# Fitting a minibinder to a tail assembly chaperone

A tryptophan, with a leucine beside it, marks a hydrophobic patch on one helix of the tail assembly chaperone from Microbacterium. This protein is the target of an 81-residue minibinder. All structures and binding effects described here are predicted by computation, not measured.

Target sequence, possibly a single domain: MAKIKLADGSTIPIVKPNLWDGAAVEKETGWNRKEYAERMKSGSMQTAFAIFASLRRAGHDVTFDSCANLDGIDNLLAEPGDHREAGAEGEETPDPQ

Starting binder: SNAEVRRELYEFAEEEKAAGRSPRQIALIKELIPLFLRIVEKAGADGRPPMQFFIAQIEMAKSDSALRDLYRDHERLEAAV

The predicted pose of the binder on its target:
């Protein structure tokens, strides 16, 4: 499972957000249904949400916005095993013309 | 209020059907809705239910197995409430 490396050197496992993490994001952002759906199409927003949920459950006092800016976060340790960028290749078809 | 949320969620399920979700996936979504409502009720819903995040979870669950996994996640959450 992927992990968050904090600036103090500690690591925290990334967890899947639950309903109460979603409630906290909505309370902070004020997003209505359309704004929420549009923002969650973004992989960077989904990542920020996962970081927010993970830090909250570990007892850190963070905001969603601070997590989107990676405040206090040294690195994301890509556990494995995501090929987020995999399959992104040139847009052209190899046509041997 | 709970009745209004339920109505909106079942309207969302009809939108997903119109968008081409399979009948099996629609059935899974319709099982998720009452489970979500029970979780919210048991938690002592003092504020607005997180309906937007719940909808986003369903929208991201594109397969039968993803929806079943989502259902099990919510079952665990209900048991923890």
């Amino acid at each position: 499972m992927a992990k968050i490396k904090l600036a103090d050197g500690s690591t925290i496992p990334i967890v899947k957000p639950n309903l109460w993490d979603g409630a906290a994001v909505e309370k902070e952002t004020g997003w209505n249904r359309k704004e929420y759906a549009e923002r969650m199409k973004s992989g960077s927003m989904q990542t920020a949400f996962a970081i927010f949920a993970s830090l909250r459950r570990a007892g850190h006092d963070v905001t969603f916005d601070s997590c989107a800016n990676l405040d206090g976060i040294d690195n994301l340790l890509a556990e494995p095993g995501d090929h987020r960028e995999a399959g992104a290749e040139g847009e052209e078809t190899p046509d041997p013309q | 209020s709970n009745a209004e949320v339920r109505r909106e969620l079942y309207e969302f399920a009809e939108e997903e059907k119109a968008a081409g979700r399979s009948p099996r996936q629609i059935a899974l979504i319709k099982e998720l809705i009452p489970l979500f409502l029970r979780i919210v009720e048991k938690a002592g819903a003092d504020g607005r239910p997180p309906m937007q995040f719940f909808i986003a979870q369903i929208e991201m669950a594109k397969s039968d197995s993803a929806l079943r996994d989502l259902y099990r996640d919510h079952e665990r959450l209900e048991a923890a409430v």

At the start, binder Phe36, Ile39, Ala43, Pro50, Phe54, His74 and Leu77 gather around target Leu19 and Trp20. Binder Phe53 reaches target Tyr36 and Phe49, while binder Glu15, Arg48 and Asp73 form salt bridges with target Arg33, Glu26 and Lys16, respectively.

Every substitution is in the binder. Each candidate is made from the incumbent, the best design so far, and compared with it.

## The third helix and its surroundings

What does Pro50→Ala do? Predicted affinity increases greatly, and this candidate becomes the incumbent. The proline rests against target Leu19 and Ala23, whereas alanine only grazes them and Trp20. Nearby, binder Ala45 gains contact with target Trp20, and binder Pro49 with target Ala23 and Glu26. Removing a rigid ring may let these neighbours settle against the target.

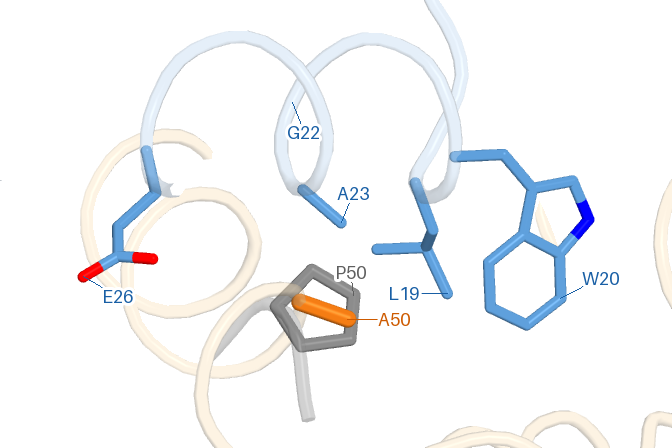
Pro50→Ala, with the old side chain gray, the new one orange, and target residues including Leu19, Trp20 and Ala23 blue. In every panel, a dashed line is a polar contact in that particular model; some don't hold up in repeat predictions, and the text doesn't count them.

How does Phe12→Glu/Ile55→Glu fare? It underperforms badly in silico and is dropped. In the incumbent, binder Ile55 lies against target Arg33, which binder Phe12 brushes. Glutamates might seem natural partners for arginine, but the candidate has no reliable modelled pose. Lost hydrophobic packing at either position could be responsible.

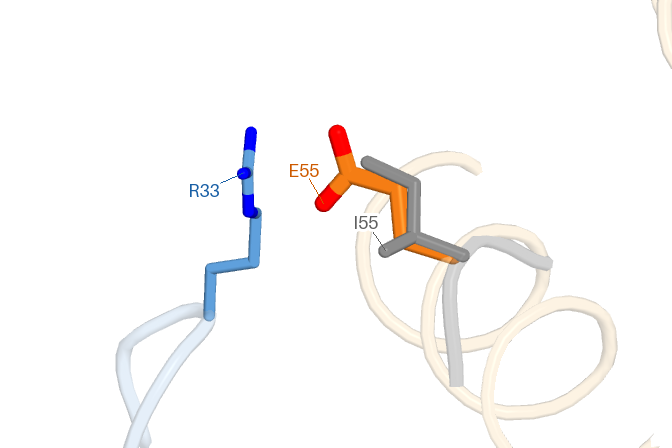
Ile55→Glu beside target Arg33, with the candidate overlaid on the earlier pose.

What follows from Phe53→Tyr/Ala66→Ser? Predicted affinity is higher, so both substitutions are carried forward. Tyrosine keeps the ring's contacts with target Asn18, Leu19, Gly22, Tyr36 and Phe49 but loses Pro17. Binder position 66 has no lasting target contact before or after. Other contacts disappear, including a hydrogen bond from binder Gln52 to the backbone of target Arg33, so the contacts do not explain the gain.

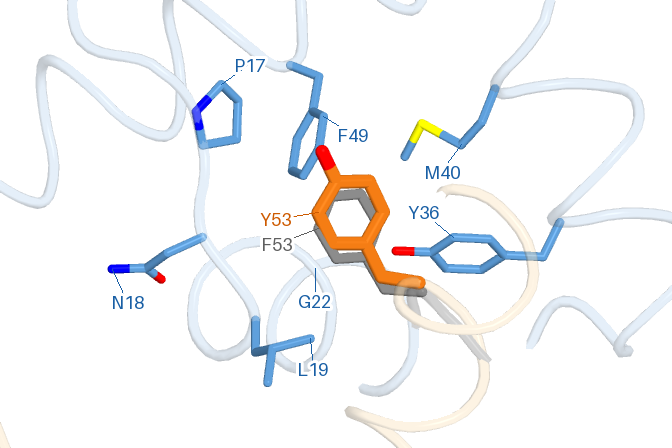
Phe53→Tyr among target Pro17, Leu19, Tyr36 and Phe49.

What happens with Pro49→Gln? Predicted affinity decreases sharply, and the proline stays. Its ring sits against target Ala23, Glu26 and Lys27, while the glutamine candidate cannot be placed with confidence. A compact, rigid residue may help shape the beginning of the binder's third helix.

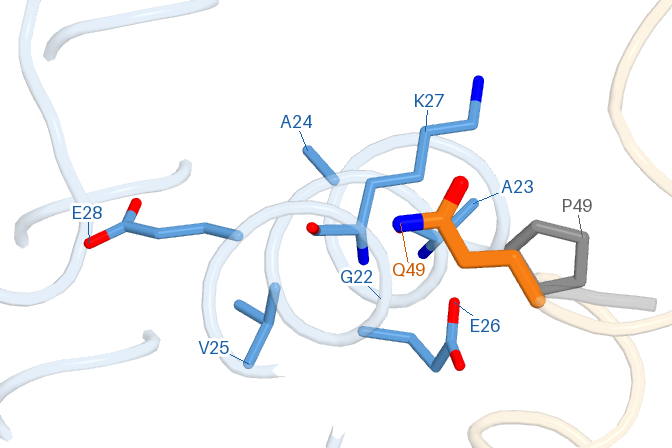
Pro49→Gln, overlaid on the earlier pose, near target Ala23, Glu26 and Lys27.

How does Gln52→Arg compare? It is inferior by the score and is not kept. Glutamine contacts target Glu26, Arg33 and Tyr36. Arginine forms a salt bridge with target Glu26 and touches Asn32, but leaves Arg33 and Tyr36. The new charge pair apparently does not repay the lost packing.

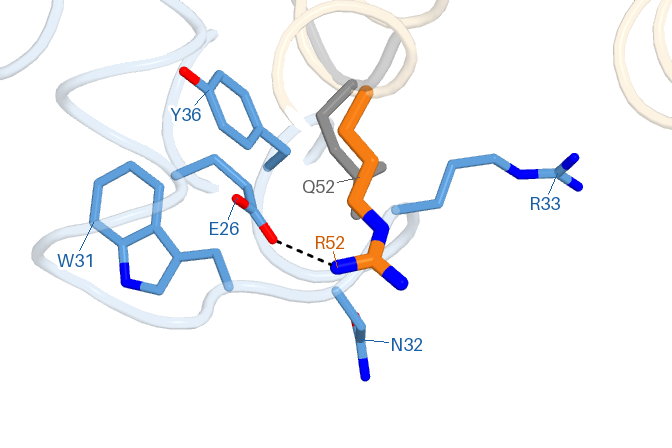
Gln52→Arg beside target Glu26, Asn32, Arg33 and Tyr36.

## Contacts across the helices

What comes of Glu15→Asp/Ile39→Arg? Predicted affinity is much lower, leaving the incumbent in place. Before the change, binder Glu15 pairs with target Arg33, and binder Ile39 leans on target Trp20. Afterwards there is no trustworthy pose. The shorter acid may fall short of its partner, or arginine may suit the hydrophobic patch poorly, but the two effects cannot be separated.

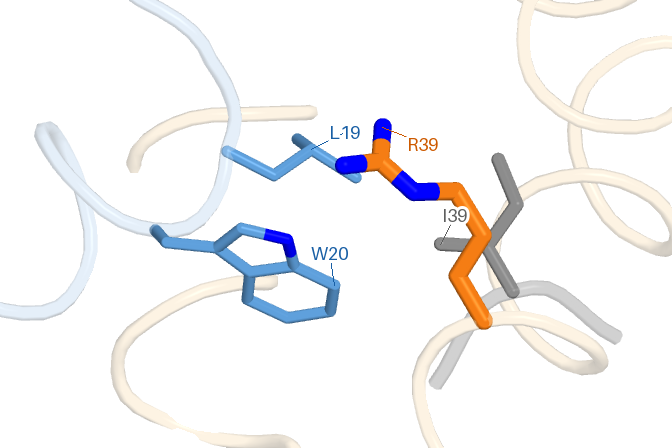
Ile39→Arg near target Leu19 and Trp20, overlaid on the earlier pose.

Where does Ala50→Pro/Tyr53→Phe lead? The candidate is far inferior by the score and is set aside. Proline contacts target Leu19, Trp20 and Ala23, but binder Ala45 loses target Trp20, and binder Pro49 loses target Ala23 and Glu26. The phenylalanine also lacks tyrosine's contact with target Asn18. The losses around position 50 mirror the earlier gains from alanine, which casts suspicion on proline, although both substitutions may contribute.

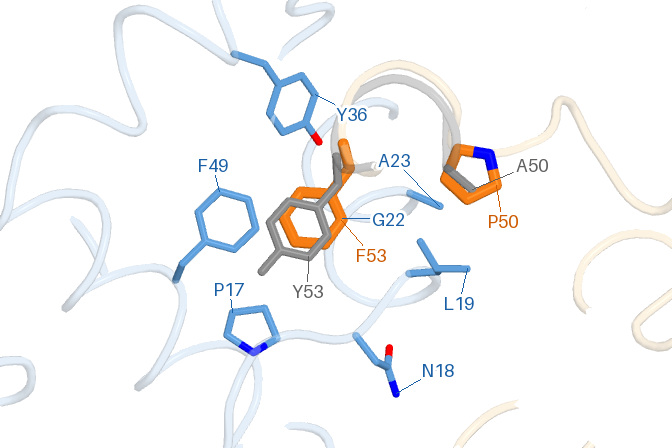
Ala50→Pro/Tyr53→Phe with target Leu19, Ala23, Tyr36 and Phe49.

What is the effect of Ala43→Gly/Pro49→Asp? Predicted affinity decreases, and neither is retained. Glycine only skims target Trp20, where alanine's methyl group made firm contact. Aspartate keeps little of proline's packing and brings a negative charge near target Glu26. Either change could account for the decline.

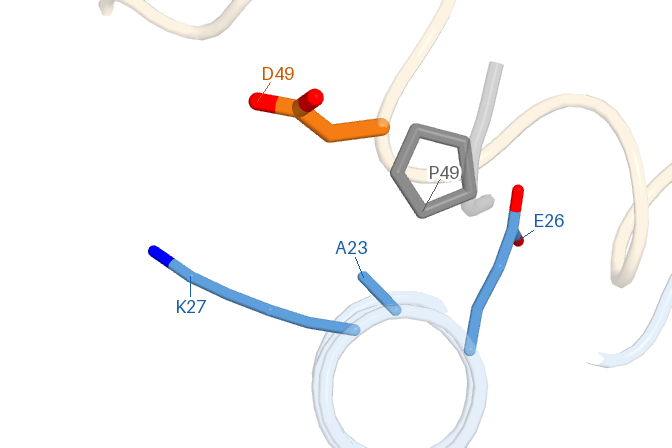
Pro49→Asp beside target Ala23, Glu26 and Lys27.

## Around target Tyr36 and Met40

How does Tyr53→Ile perform? It underperforms by a wide margin in silico, so tyrosine remains. The aromatic ring spans target Asn18, Leu19, Gly22, Tyr36 and Phe49, and no dependable pose emerges with isoleucine. Hydrophobicity alone seems insufficient here, perhaps because a short, branched side chain cannot fill the space of a flat ring.

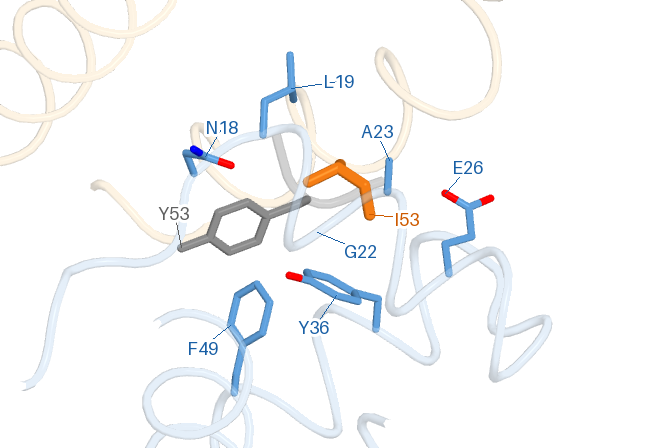
Tyr53→Ile among target Leu19, Gly22, Tyr36 and Phe49.

What about Val40→Asn/Gln52→Val? Predicted affinity is far lower, and the pair is discarded. Valine at binder position 52 still contacts target Glu26, Arg33 and Tyr36, while binder Asn40 brushes target Leu19 and Trp20. Binder Pro49 loses target Glu26, but other contacts appear, so the contacts offer no clear explanation. Placing an amide by the hydrophobic patch, or removing one from polar surroundings, could be costly.

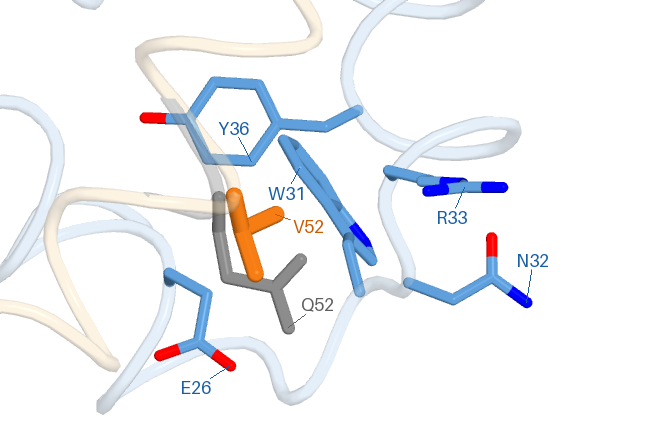
Gln52→Val near target Glu26, Arg33 and Tyr36, with the old binder overlaid on the new pose.

What does Gln52→His/Tyr53→Phe bring? This candidate outperforms the incumbent in silico and replaces it. Histidine keeps glutamine's packing partners, adds target Asn32 and hydrogen-bonds to target Glu26. Phenylalanine adds target Pro17 and Met40 to the ring's contacts, and binder Ala56 and Met60 also reach Met40. Histidine may work well because it adds a polar bond without giving up packing, though neither substitution can take sole credit.

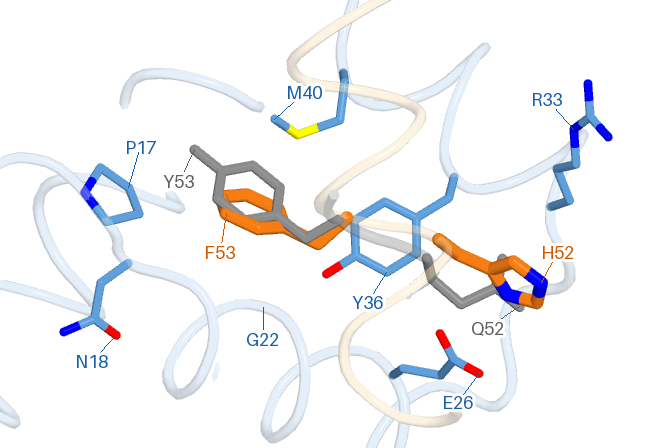
Gln52→His/Tyr53→Phe with target Pro17, Glu26, Arg33, Tyr36 and Met40.

What results from Met60→Asn? Predicted affinity is essentially unchanged, and the incumbent keeps methionine. Packing against target Met40 gives way to a hydrogen bond with that residue's backbone, apparently an even trade.

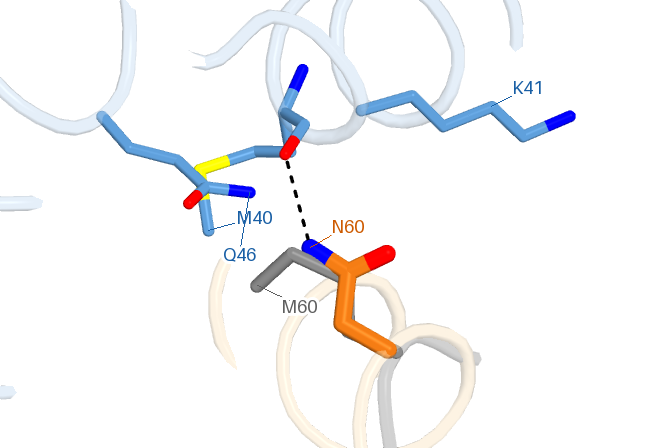
Met60→Asn near target Met40, Lys41 and Gln46.

## Around target Leu19 and Trp20

How does Ala50→Phe turn out? It is superior by the score and becomes the incumbent. Alanine at this stage contacts only target Leu19, while phenylalanine covers Leu19, Trp20 and Ala23. Binder Val81 also gains target Trp20, although binder Ala45 and Pro49 lose contacts. The broad ring probably compensates by covering the hydrophobic patch itself, without proline's backbone constraint.

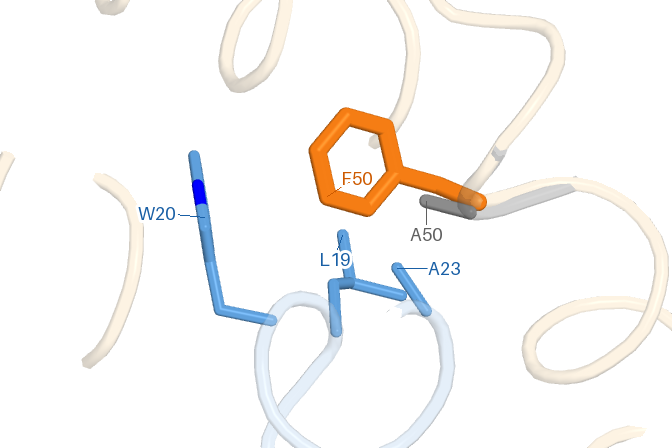
Ala50→Phe at target Leu19, Trp20 and Ala23, with the old binder overlaid on the new pose.

What does Phe50→Asp yield? Predicted affinity decreases steeply, so phenylalanine is retained. Aspartate makes no stable contact with the target, and the binder shifts position. Binder Phe53, Ala56 and Leu77 lose target Leu19, Met40 and Trp20, respectively. The cost of burying a charge against a nonpolar surface is a likely cause.

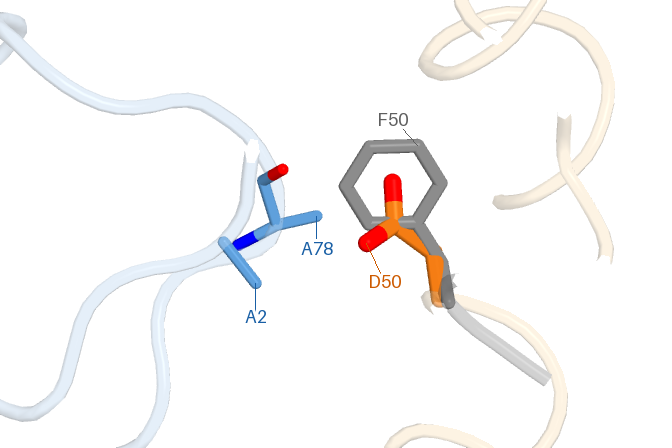
Phe50→Asp with target Ala2 and Ala78, the old binder overlaid on the new pose.

Where does Phe50→Ala/Glu59→Leu stand? Its predicted affinity is lower, and the incumbent holds. Alanine only grazes target Leu19 and Ala23, and binder Val81 loses target Trp20, though binder Ile39, Ala45 and Pro49 regain contacts. At binder position 59, glutamate lightly touches target Arg33 and Ala37, and leucine only Ala37. Losing the ring plausibly matters, given the result of Ala50→Phe alone, but leucine's share is unknown.

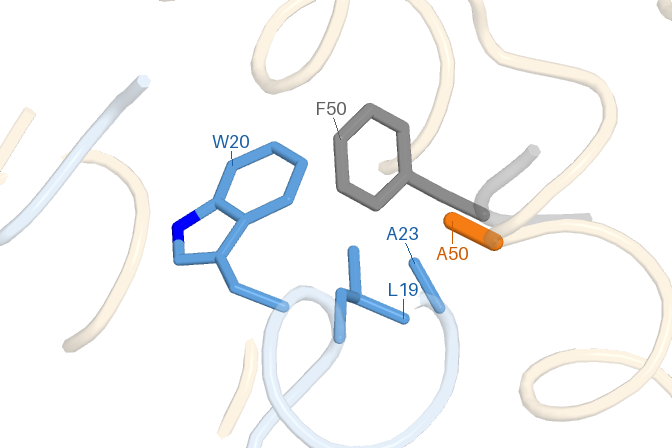
Phe50→Ala beside target Leu19, Trp20 and Ala23.

How does the design respond to Phe53→Ile? The candidate is greatly inferior by the score and is not adopted. Phenylalanine contacts target Pro17, Asn18, Leu19, Gly22, Tyr36, Met40 and Phe49, whereas isoleucine leaves the binder's placement uncertain. As with Tyr53→Ile, this suggests that the pocket needs the reach and shape of an aromatic ring.

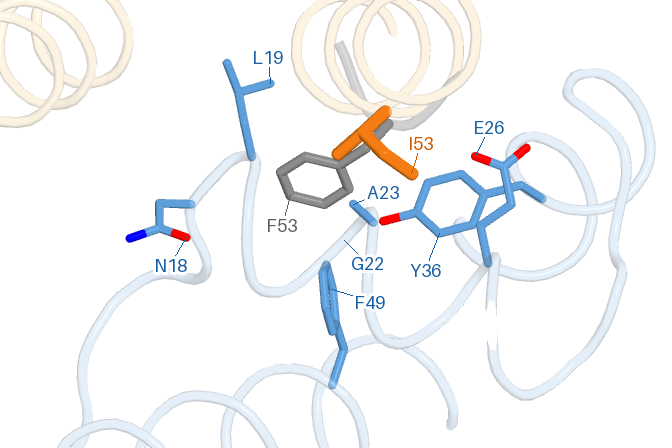
Phe53→Ile among target Leu19, Gly22, Tyr36 and Phe49.

## The whole interface

The best design overall carries Pro50→Phe/Gln52→His/Ala66→Ser, and its predicted affinity is much higher than that of the starting binder.

Final binder: SNAEVRRELYEFAEEEKAAGRSPRQIALIKELIPLFLRIVEKAGADGRPFMHFFIAQIEMAKSDSSLRDLYRDHERLEAAV

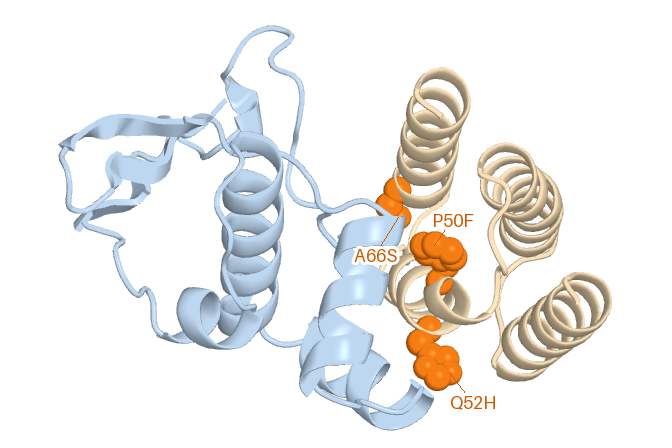
The final complex, with the target pale blue, the binder pale orange and side chains that differ from the start as orange spheres.

The predictions favor two aromatic anchors on the binder's third helix: phenylalanine at position 50 over target Leu19, Trp20 and Ala23, and phenylalanine or tyrosine at position 53 against target Tyr36 and Phe49. Between them, the favored design has His52, which hydrogen-bonds to target Glu26 while packing against Arg33 and Tyr36. Proline is preferred at binder position 49, and position 60 accepts methionine or asparagine.

Around this core, the favored design keeps nonpolar binder Phe36, Ile39, Ala43, Leu77 and Val81 on the hydrophobic patch, with salt bridges from binder Glu15 and Asp73 to target Arg33 and Lys16. In the binder, the predictions argue against aspartate or proline at position 50, isoleucine at 53, arginine at 52 and glutamine at 49. Less certainly, because those substitutions come in pairs, they also discourage replacing the surrounding nonpolar side chains with polar or charged ones.